Interviewer: The target is the EthD protein from Actinomycetes: MYQLTAVYAHPADPESFVAHYRDTHAKIAAQLPGAAFYDWHVCETLDGSTPPFFLAAVIGWESKDVAIASLGSDVGQRAVADLANFADAGCEMQFGEVTVEVPRP

The starting design is a 63-residue minibinder: QKEKEEILKSMIEKFKDFIEILLKKKGKKSDEFSFDYFNKKEKTAIKTYLKLLIEFYIVIYLN

Folding the sequences together gives this model.
Amino acid sequence: MYQLTAVYAHPADPESFVAHYRDTHAKIAAQLPGAAFYDWHVCETLDGSTPPFFLAAVIGWESKDVAIASLGSDVGQRAVADLANFADAGCEMQFGEVTVEVPRP
Amino acid sequence: QKEKEEILKSMIEKFKDFIEILLKKKGKKSDEFSFDYFNKKEKTAIKTYLKLLIEFYIVIYLN
Repeated sequence: MYQLTAVYAHPADPESFVAHYRDTHAKIAAQLPGAAFYDWHVCETLDGSTPPFFLAAVIGWESKDVAIASLGSDVGQRAVADLANFADAGCEMQFGEVTVEVPRP
Repeated sequence: QKEKEEILKSMIEKFKDFIEILLKKKGKKSDEFSFDYFNKKEKTAIKTYLKLLIEFYIVIYLN
């Protein structure tokens, strides 16, 4: 299993960010070929303080090669281009092989 | 290998098209490129595209 973790810093307009992410960006990214899972959440802290990031997403594939083909596909390129519509505070991406300690339900 | 090279070639072509669309919105030609023309959202998309292109190139040709 090979995973992308994407984090977004705090945008100028959080409500507008989430609306676009939910209604447009996530719908594009959900069509990524070979994606075994895709989840996102608006970040919080347990004590209610401001978290270091605003939104985090994770996408997994069977392998690095499947991830490369998926992100390089027309859908993957549309997802990256769509960042120009909402991501005013940047997007950081991290990749890695997944070590499963507890399987997802 | 050849399939991965075709993916990268497609990404490069689509990136050029994307940049040209953004420059056109600014009333600029491709030979007038400056990163300062783009707003924060557009910069995020451009930087992300470039990061992926560089990483894919390294994987395909240098690894």

How does it sit?

Designer: The structures and outcomes here are all predicted, not measured. Two binder helices lie against a mostly helical target surface. On the first, Lys4 and Lys14 form salt bridges with the target's Asp65 and Asp74. The second runs from the target's loop around Ala87, past Val80, Leu83 and the strand carrying Met93, to Ile68 and Lys64.

Interviewer: What comes of alanine in place of Thr48, valine in place of Phe56 and aspartate in place of Val59?

Designer: Predicted affinity is higher, and this design becomes the current lead. All three sit on the second helix. Asp59 turns simple packing against the target's Lys64 into a salt bridge, despite the like charge of target Asp65 nearby. Val56 still meets the target's Ile68, while Ala48 only grazes Val80, Leu83 and Met93, where threonine packed. The charge pair may help, but no edit is isolated.

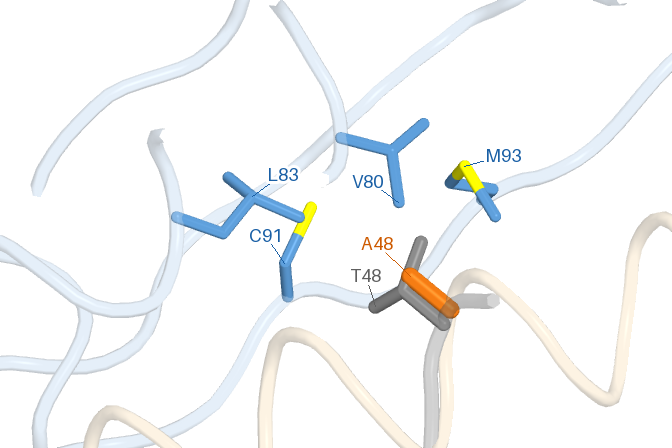
Alanine in place of Thr48 near target Val80, Leu83 and Met93, with the old side chain gray, the new orange and the target blue. Dashes in these pictures mark polar contacts in a single prediction; the text goes by what most predictions agree on, which may be fewer bonds.

Interviewer: And isoleucine in place of Phe15, arginine in place of Lys41 and glycine in place of Ala48?

Designer: They are predicted to destabilize the complex greatly. Arg41 keeps lysine's contacts along the target loop and adds a hydrogen bond to Asn85's backbone, but the binder's Tyr49 loses one to target Gln77. Position 15 has no steady target contact either way. Glycine may loosen the second helix, since it favors flexibility.

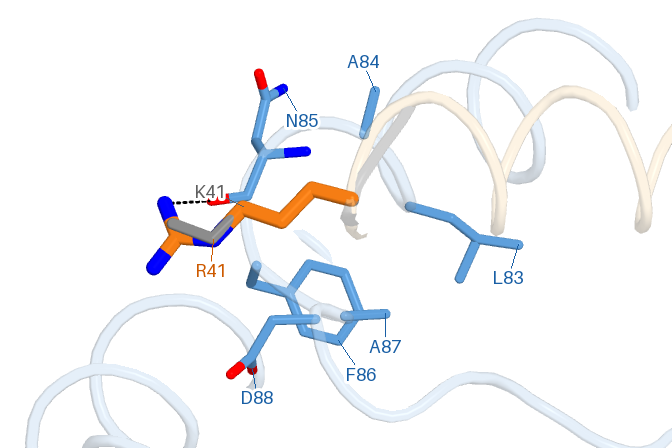
Arginine in place of Lys41 beside target residues Leu83 to Asp88.

Interviewer: What about tyrosine in place of Met11, asparagine in place of Ala48 and leucine in place of Lys51?

Designer: Predicted affinity is much lower. On the first helix, Met11 rested on the target's Gly72; tyrosine adds backbone hydrogen bonds there and at Ile68. Asn48 bonds to the target's Cys91 backbone, and Leu51 keeps lysine's contact with Met93. These gains don't explain the loss, though burying polar asparagine against target Leu83 and Met93 could be costly.

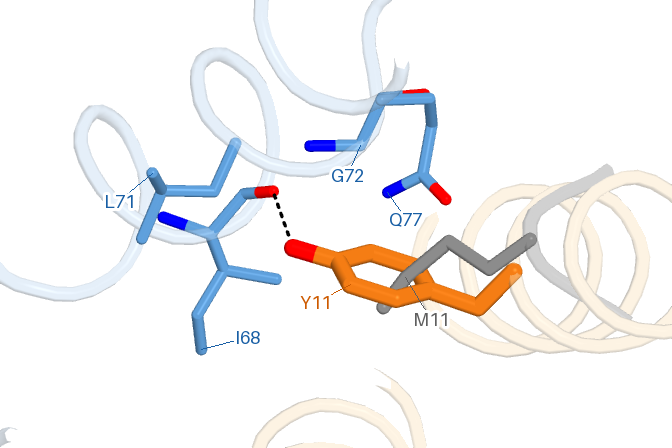
Tyrosine in place of Met11 near target Ile68, Leu71, Gly72 and Gln77.

Interviewer: Suppose we put tryptophan in place of Ile7, aspartate in place of Lys14, tyrosine in place of Phe18 and glutamate in place of Tyr49?

Designer: The complex is predicted to be far less stable. Asp14 faces the target's Asp74, trading a salt bridge for likely repulsion. Glu49 gives up tyrosine's hydrogen bonds to target Gln77 and most of its packing. Those losses plausibly outweigh gains on the first helix, where Trp7 reaches target Ile68 and Tyr18 bonds to Ala81's backbone.

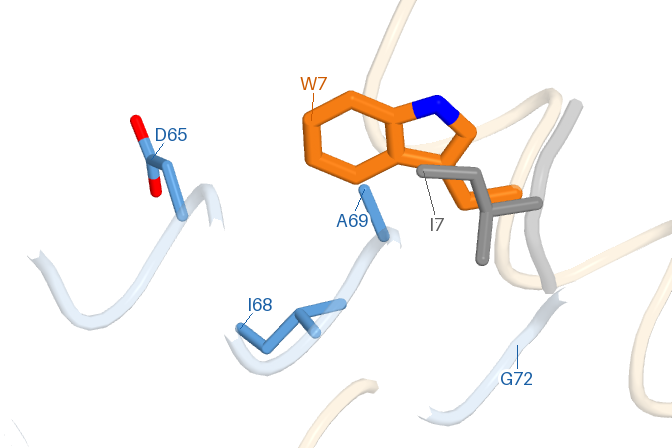
Tryptophan in place of Ile7 near target Asp65, Ile68, Ala69 and Gly72.

Interviewer: How about arginine in place of Ile7, asparagine in place of Glu42, serine in place of Lys51 and lysine in place of Asp59?

Designer: Predicted affinity drops sharply, and the binder finds no reliable position, so its new contacts are unknown. In the current lead, Asp59 pairs with the target's Lys64, which a lysine would probably repel. Arginine also brings charge to where Ile7 meets the target's nonpolar Ala69.

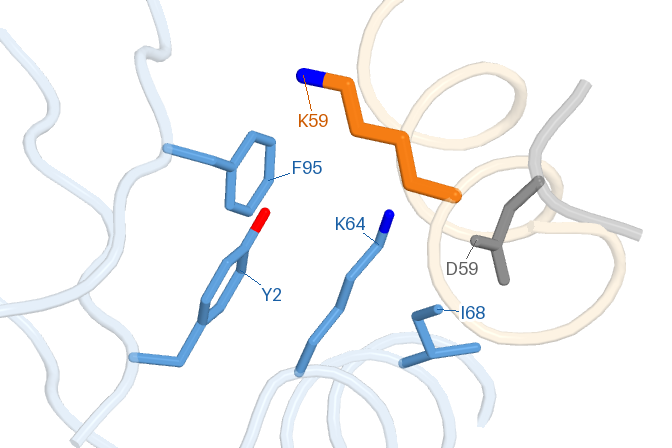
Lysine in place of Asp59, overlaid on the earlier pose, near target Tyr2, Lys64, Ile68 and Phe95.

Interviewer: What happens with tyrosine in place of Ile7, valine in place of Ala45 and valine in place of Ala48?

Designer: A large destabilization is predicted. Tyr7 still touches the target's Ala69, and both valines pack more extensively than the alanines around target Val80 and Leu83. Yet the binder's Phe18 leaves target Ala81, and its Thr44 leaves target Cys91. Branched side chains may crowd this stretch, and valine suits helices less well than alanine.

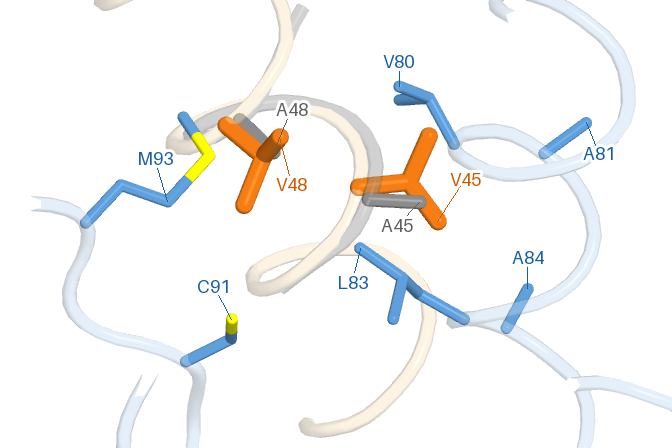
Valines in place of Ala45 and Ala48 near target Val80, Ala81, Leu83, Ala84, Cys91 and Met93.

Interviewer: And leucine in place of Met11, threonine in place of Lys41 and arginine in place of Lys51?

Designer: These leave predicted affinity far lower. Leu11 adds contact with the target's Gln77, and Arg51 reaches its Phe95. Thr41 bonds to the target's Ala84 backbone but loses Asn85, while the binder's Tyr49 drops a hydrogen bond to Gln77. With gains and losses mixed, the contacts offer no clear cause.

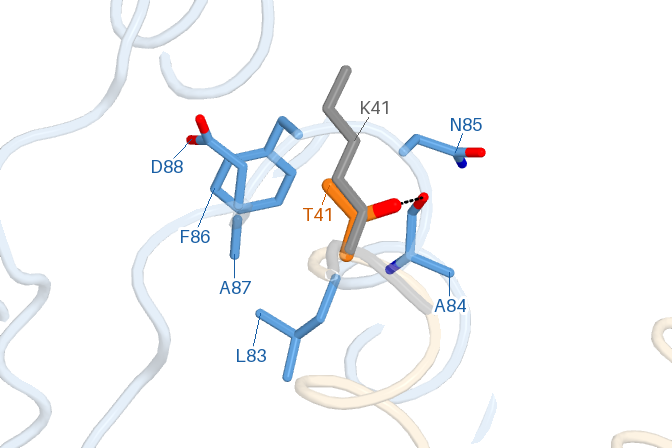
Threonine in place of Lys41 beside target residues Leu83 to Asp88.

Interviewer: What of tyrosine in place of Lys14, methionine in place of Glu42 and methionine in place of Val56?

Designer: The set is predicted to destabilize the complex severely, with no trustworthy pose. Tyrosine cannot reproduce lysine's salt bridge to the target's Asp74, which may contribute. Glu42, on the second helix, only brushed target Ala84, and Val56 lay against target Ile68; how the methionines fit is unknown.

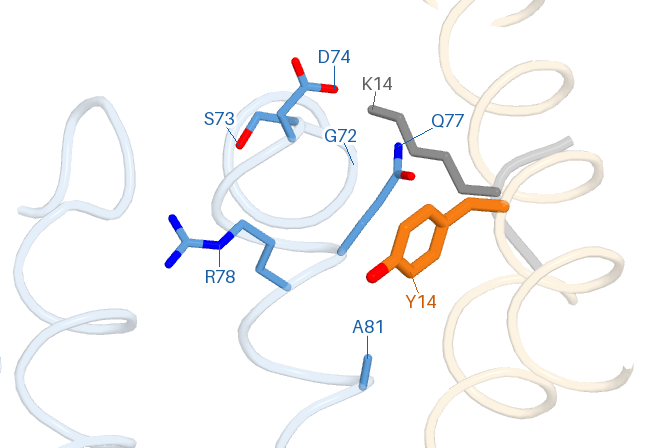
Tyrosine in place of Lys14 near target Asp74, Gln77 and Arg78.

Interviewer: Take leucine in place of Ile7, histidine in place of Lys14, tyrosine in place of Lys41 and threonine in place of Tyr49.

Designer: Predicted affinity is lower. His14 hydrogen-bonds to the target's Gln77 but lacks the Asp74 salt bridge, and short Thr49 hardly reaches the surface tyrosine covered. Tyr41 loses target Asn85 and Ala87, while Leu7 shifts from target Ala69 to Ile68 and Gly72. The lost charge pair and ring are both plausible causes.

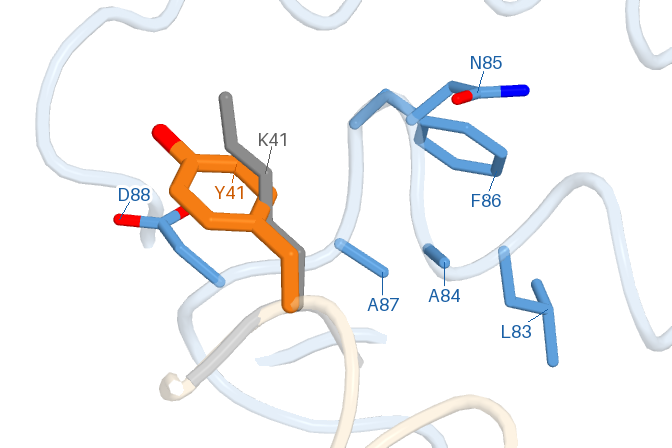
Tyrosine in place of Lys41 beside target residues Leu83 to Asp88.

Interviewer: How do leucine in place of Phe18, valine in place of Glu42 and glutamate in place of Val56 fare?

Designer: Stability is predicted to fall steeply, and the binder's placement becomes uncertain. Glutamate would put a charge where valine met the target's hydrophobic Ile68, and leucine might not reach target Ala81 as the ring did. Both ideas are inferences from the current lead.

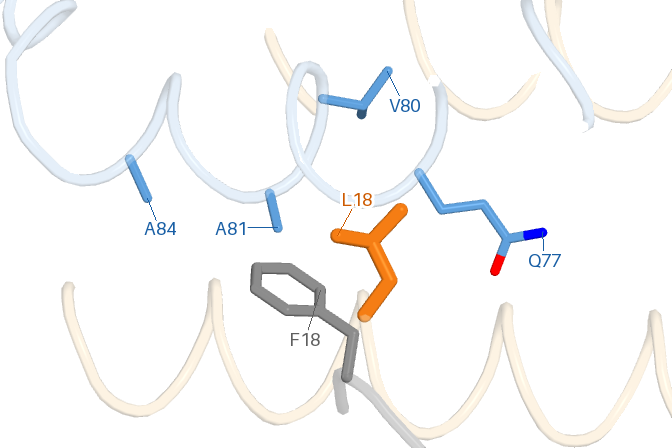
Leucine in place of Phe18 near target Gln77, Val80, Ala81 and Ala84.

Interviewer: And isoleucine in place of Thr44, phenylalanine in place of Val56 and threonine in place of Asp59?

Designer: Much lower affinity is predicted, with no dependable pose. Thr44 packs between the target's Leu83 and Cys91 and hydrogen-bonds to Ala87's backbone; isoleucine has no hydroxyl to offer there. Thr59 cannot form the salt bridge to target Lys64. Phe56 was in the starting design, so it seems unlikely to undo the pose alone.

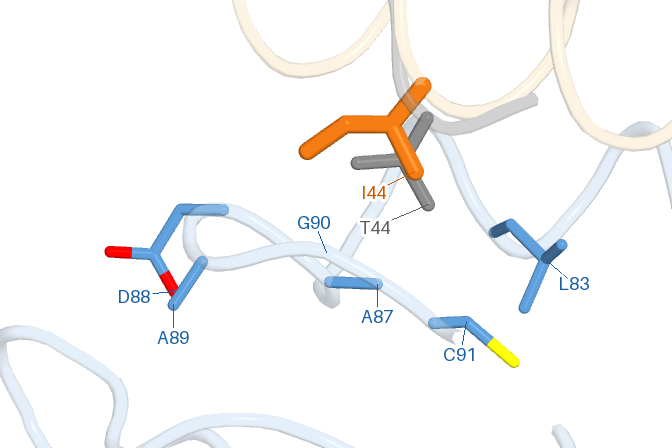
Isoleucine in place of Thr44 near target Leu83, Ala87, Gly90 and Cys91.

Interviewer: What follows from glutamine in place of Lys4, histidine in place of Phe15 and tryptophan in place of Tyr49?

Designer: They are predicted to destabilize the complex. Gln4 makes a neutral hydrogen bond to the target's Asp65 where lysine made a salt bridge. Trp49 still covers target Gln77 and Val80, but without tyrosine's hydrogen bonds, suggesting that an aromatic ring alone may not suffice. His15, like phenylalanine, makes no lasting target contact.

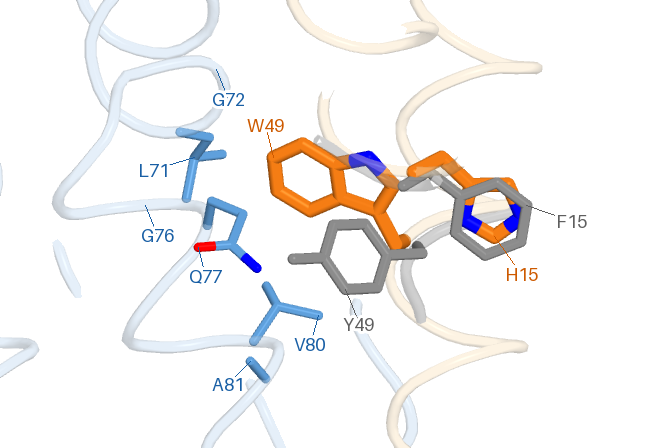
Tryptophan in place of Tyr49 and histidine in place of Phe15, with target Gly76, Gln77, Val80 and Ala81.

Interviewer: What about serine in place of Gln1, glutamate in place of Lys9, leucine in place of Tyr37 and proline in place of Lys40?

Designer: They are predicted to stabilize the complex, making this design the current lead. Positions 1 and 37, in loops, and 9, on the first helix, have no steady target contact. Pro40 rests on the target's Asp88 as lysine did, and the binder's Thr44 gains a hydrogen bond to target Gly90's backbone. Proline often suits a helix's start and might steady the second one, though the credit could lie with any of these edits.

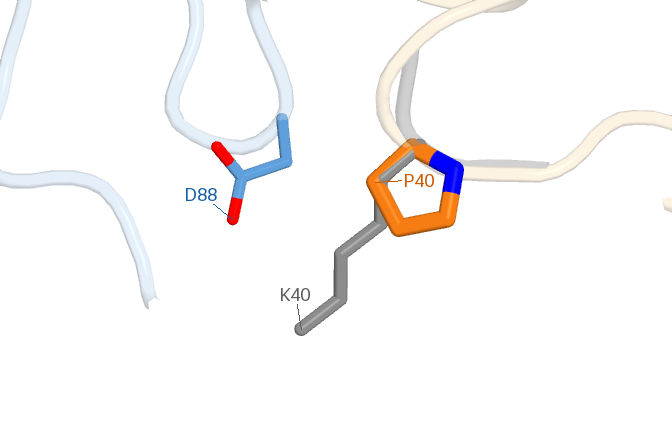
Proline in place of Lys40 beside target Asp88.

Interviewer: And serine in place of Lys14, valine in place of Lys41, leucine in place of Lys51 and tryptophan in place of Leu52?

Designer: Predicted affinity falls far below the current lead's. Trp52 spreads beyond the target's Met93 and Phe95 to Leu71, Gly76 and Val80. However, Ser14 loses the salt bridge to target Asp74, Val41 loses target Asn85, and Leu51 loses a hydrogen bond to target Met93's backbone. Thr44's bond to Gly90 also goes. Extra hydrophobic contact apparently fails to compensate.

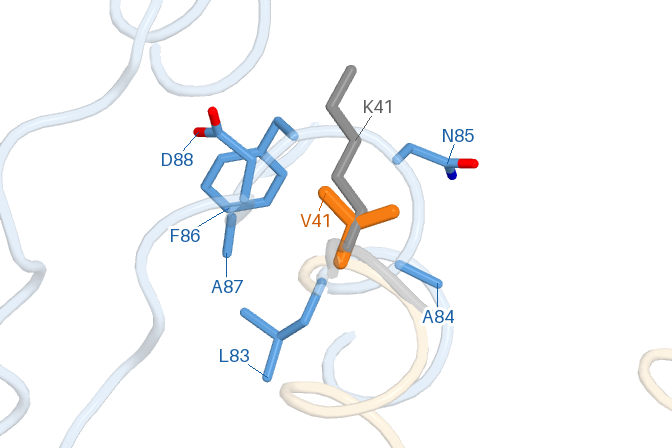
Valine in place of Lys41 beside target residues Leu83 to Asp88.

Interviewer: How about phenylalanine in place of Ile7, serine in place of Thr44 and arginine in place of Lys51?

Designer: Here the predicted destabilization is large. Phe7 and Arg51 both widen their contacts. Ser44 keeps the hydrogen bonds to the target's Ala87 and Gly90 but stops packing against Leu83, Gly90 and Cys91, suggesting that threonine's methyl group may matter alongside its hydroxyl.

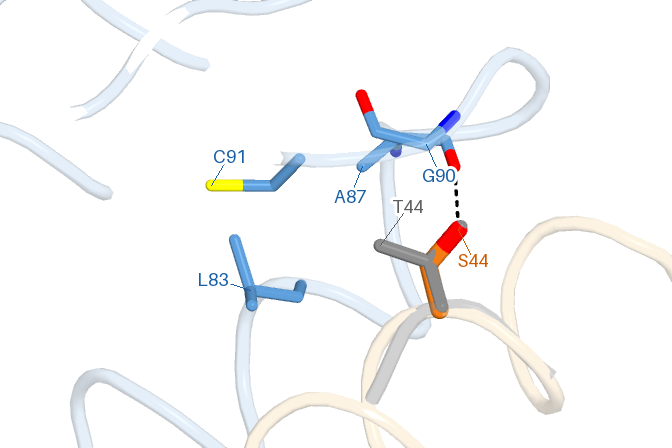
Serine in place of Thr44 near target Leu83, Ala87, Gly90 and Cys91.

Interviewer: And methionine in place of Ile7, arginine in place of Glu42, methionine in place of Tyr49 and valine in place of Asp59?

Designer: Predicted affinity is greatly reduced, and no convincing pose emerges. The edits remove the tyrosine that bonded to the target's Gln77 and the aspartate that paired with its Lys64. Val59 was tolerated in the starting design, so it probably isn't the sole cause.

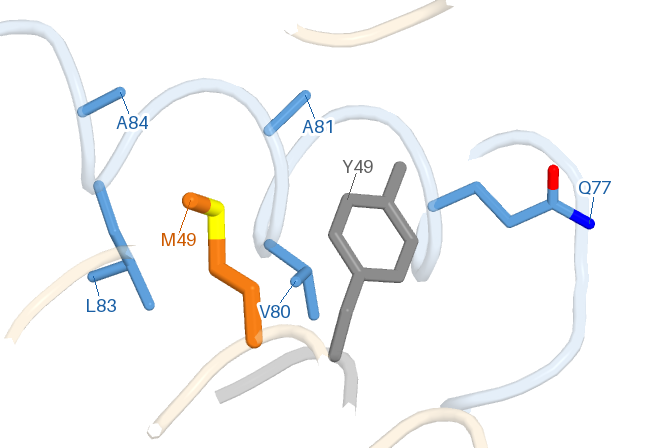
Methionine in place of Tyr49 near target Gln77, Val80, Ala81, Leu83 and Ala84.

Interviewer: Which design comes out best overall?

Designer: The one carrying Ser1, Glu9, Leu37, Pro40, Ala48, Val56 and Asp59, with a confidently modelled interface and higher predicted affinity than the start: SKEKEEILESMIEKFKDFIEILLKKKGKKSDEFSFDLFNPKEKTAIKAYLKLLIEVYIDIYLN

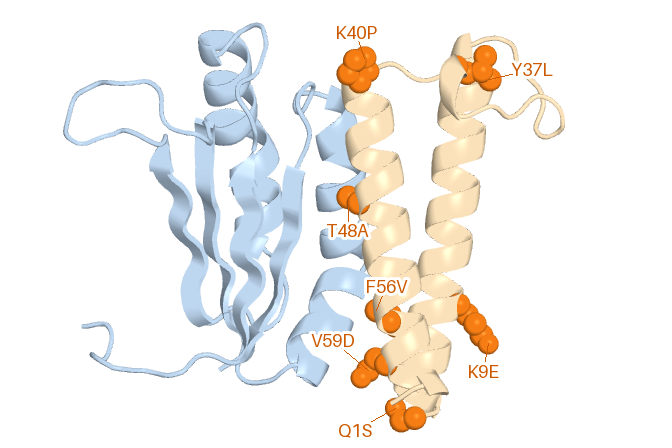
The final complex, with the target pale blue, the binder pale orange and side chains changed from the start as orange spheres.

Interviewer: So what does this target want from a binder?

Designer: The predictions favor complementary charges: binder Lys4, Lys14 and Asp59 opposite target Asp65, Asp74 and Lys64. They favor side chains that both pack and hydrogen-bond, with Thr44 at the target's Ala87 and Gly90, Tyr49 at its Gln77 and Lys51 at its Met93. Long Lys41 lies along the target loop, with Pro40 beside it. Binder Ile7, Met11, Phe18, Leu52 and Val56 supply nonpolar contact, while positions 45 and 48 fare best as small alanines.

Because edits came in groups, each preference is tentative. The predictions argue against reversing those charges, removing the ring or hydroxyl at 49, putting glycine at 48, or adding bulk merely to touch more of the target.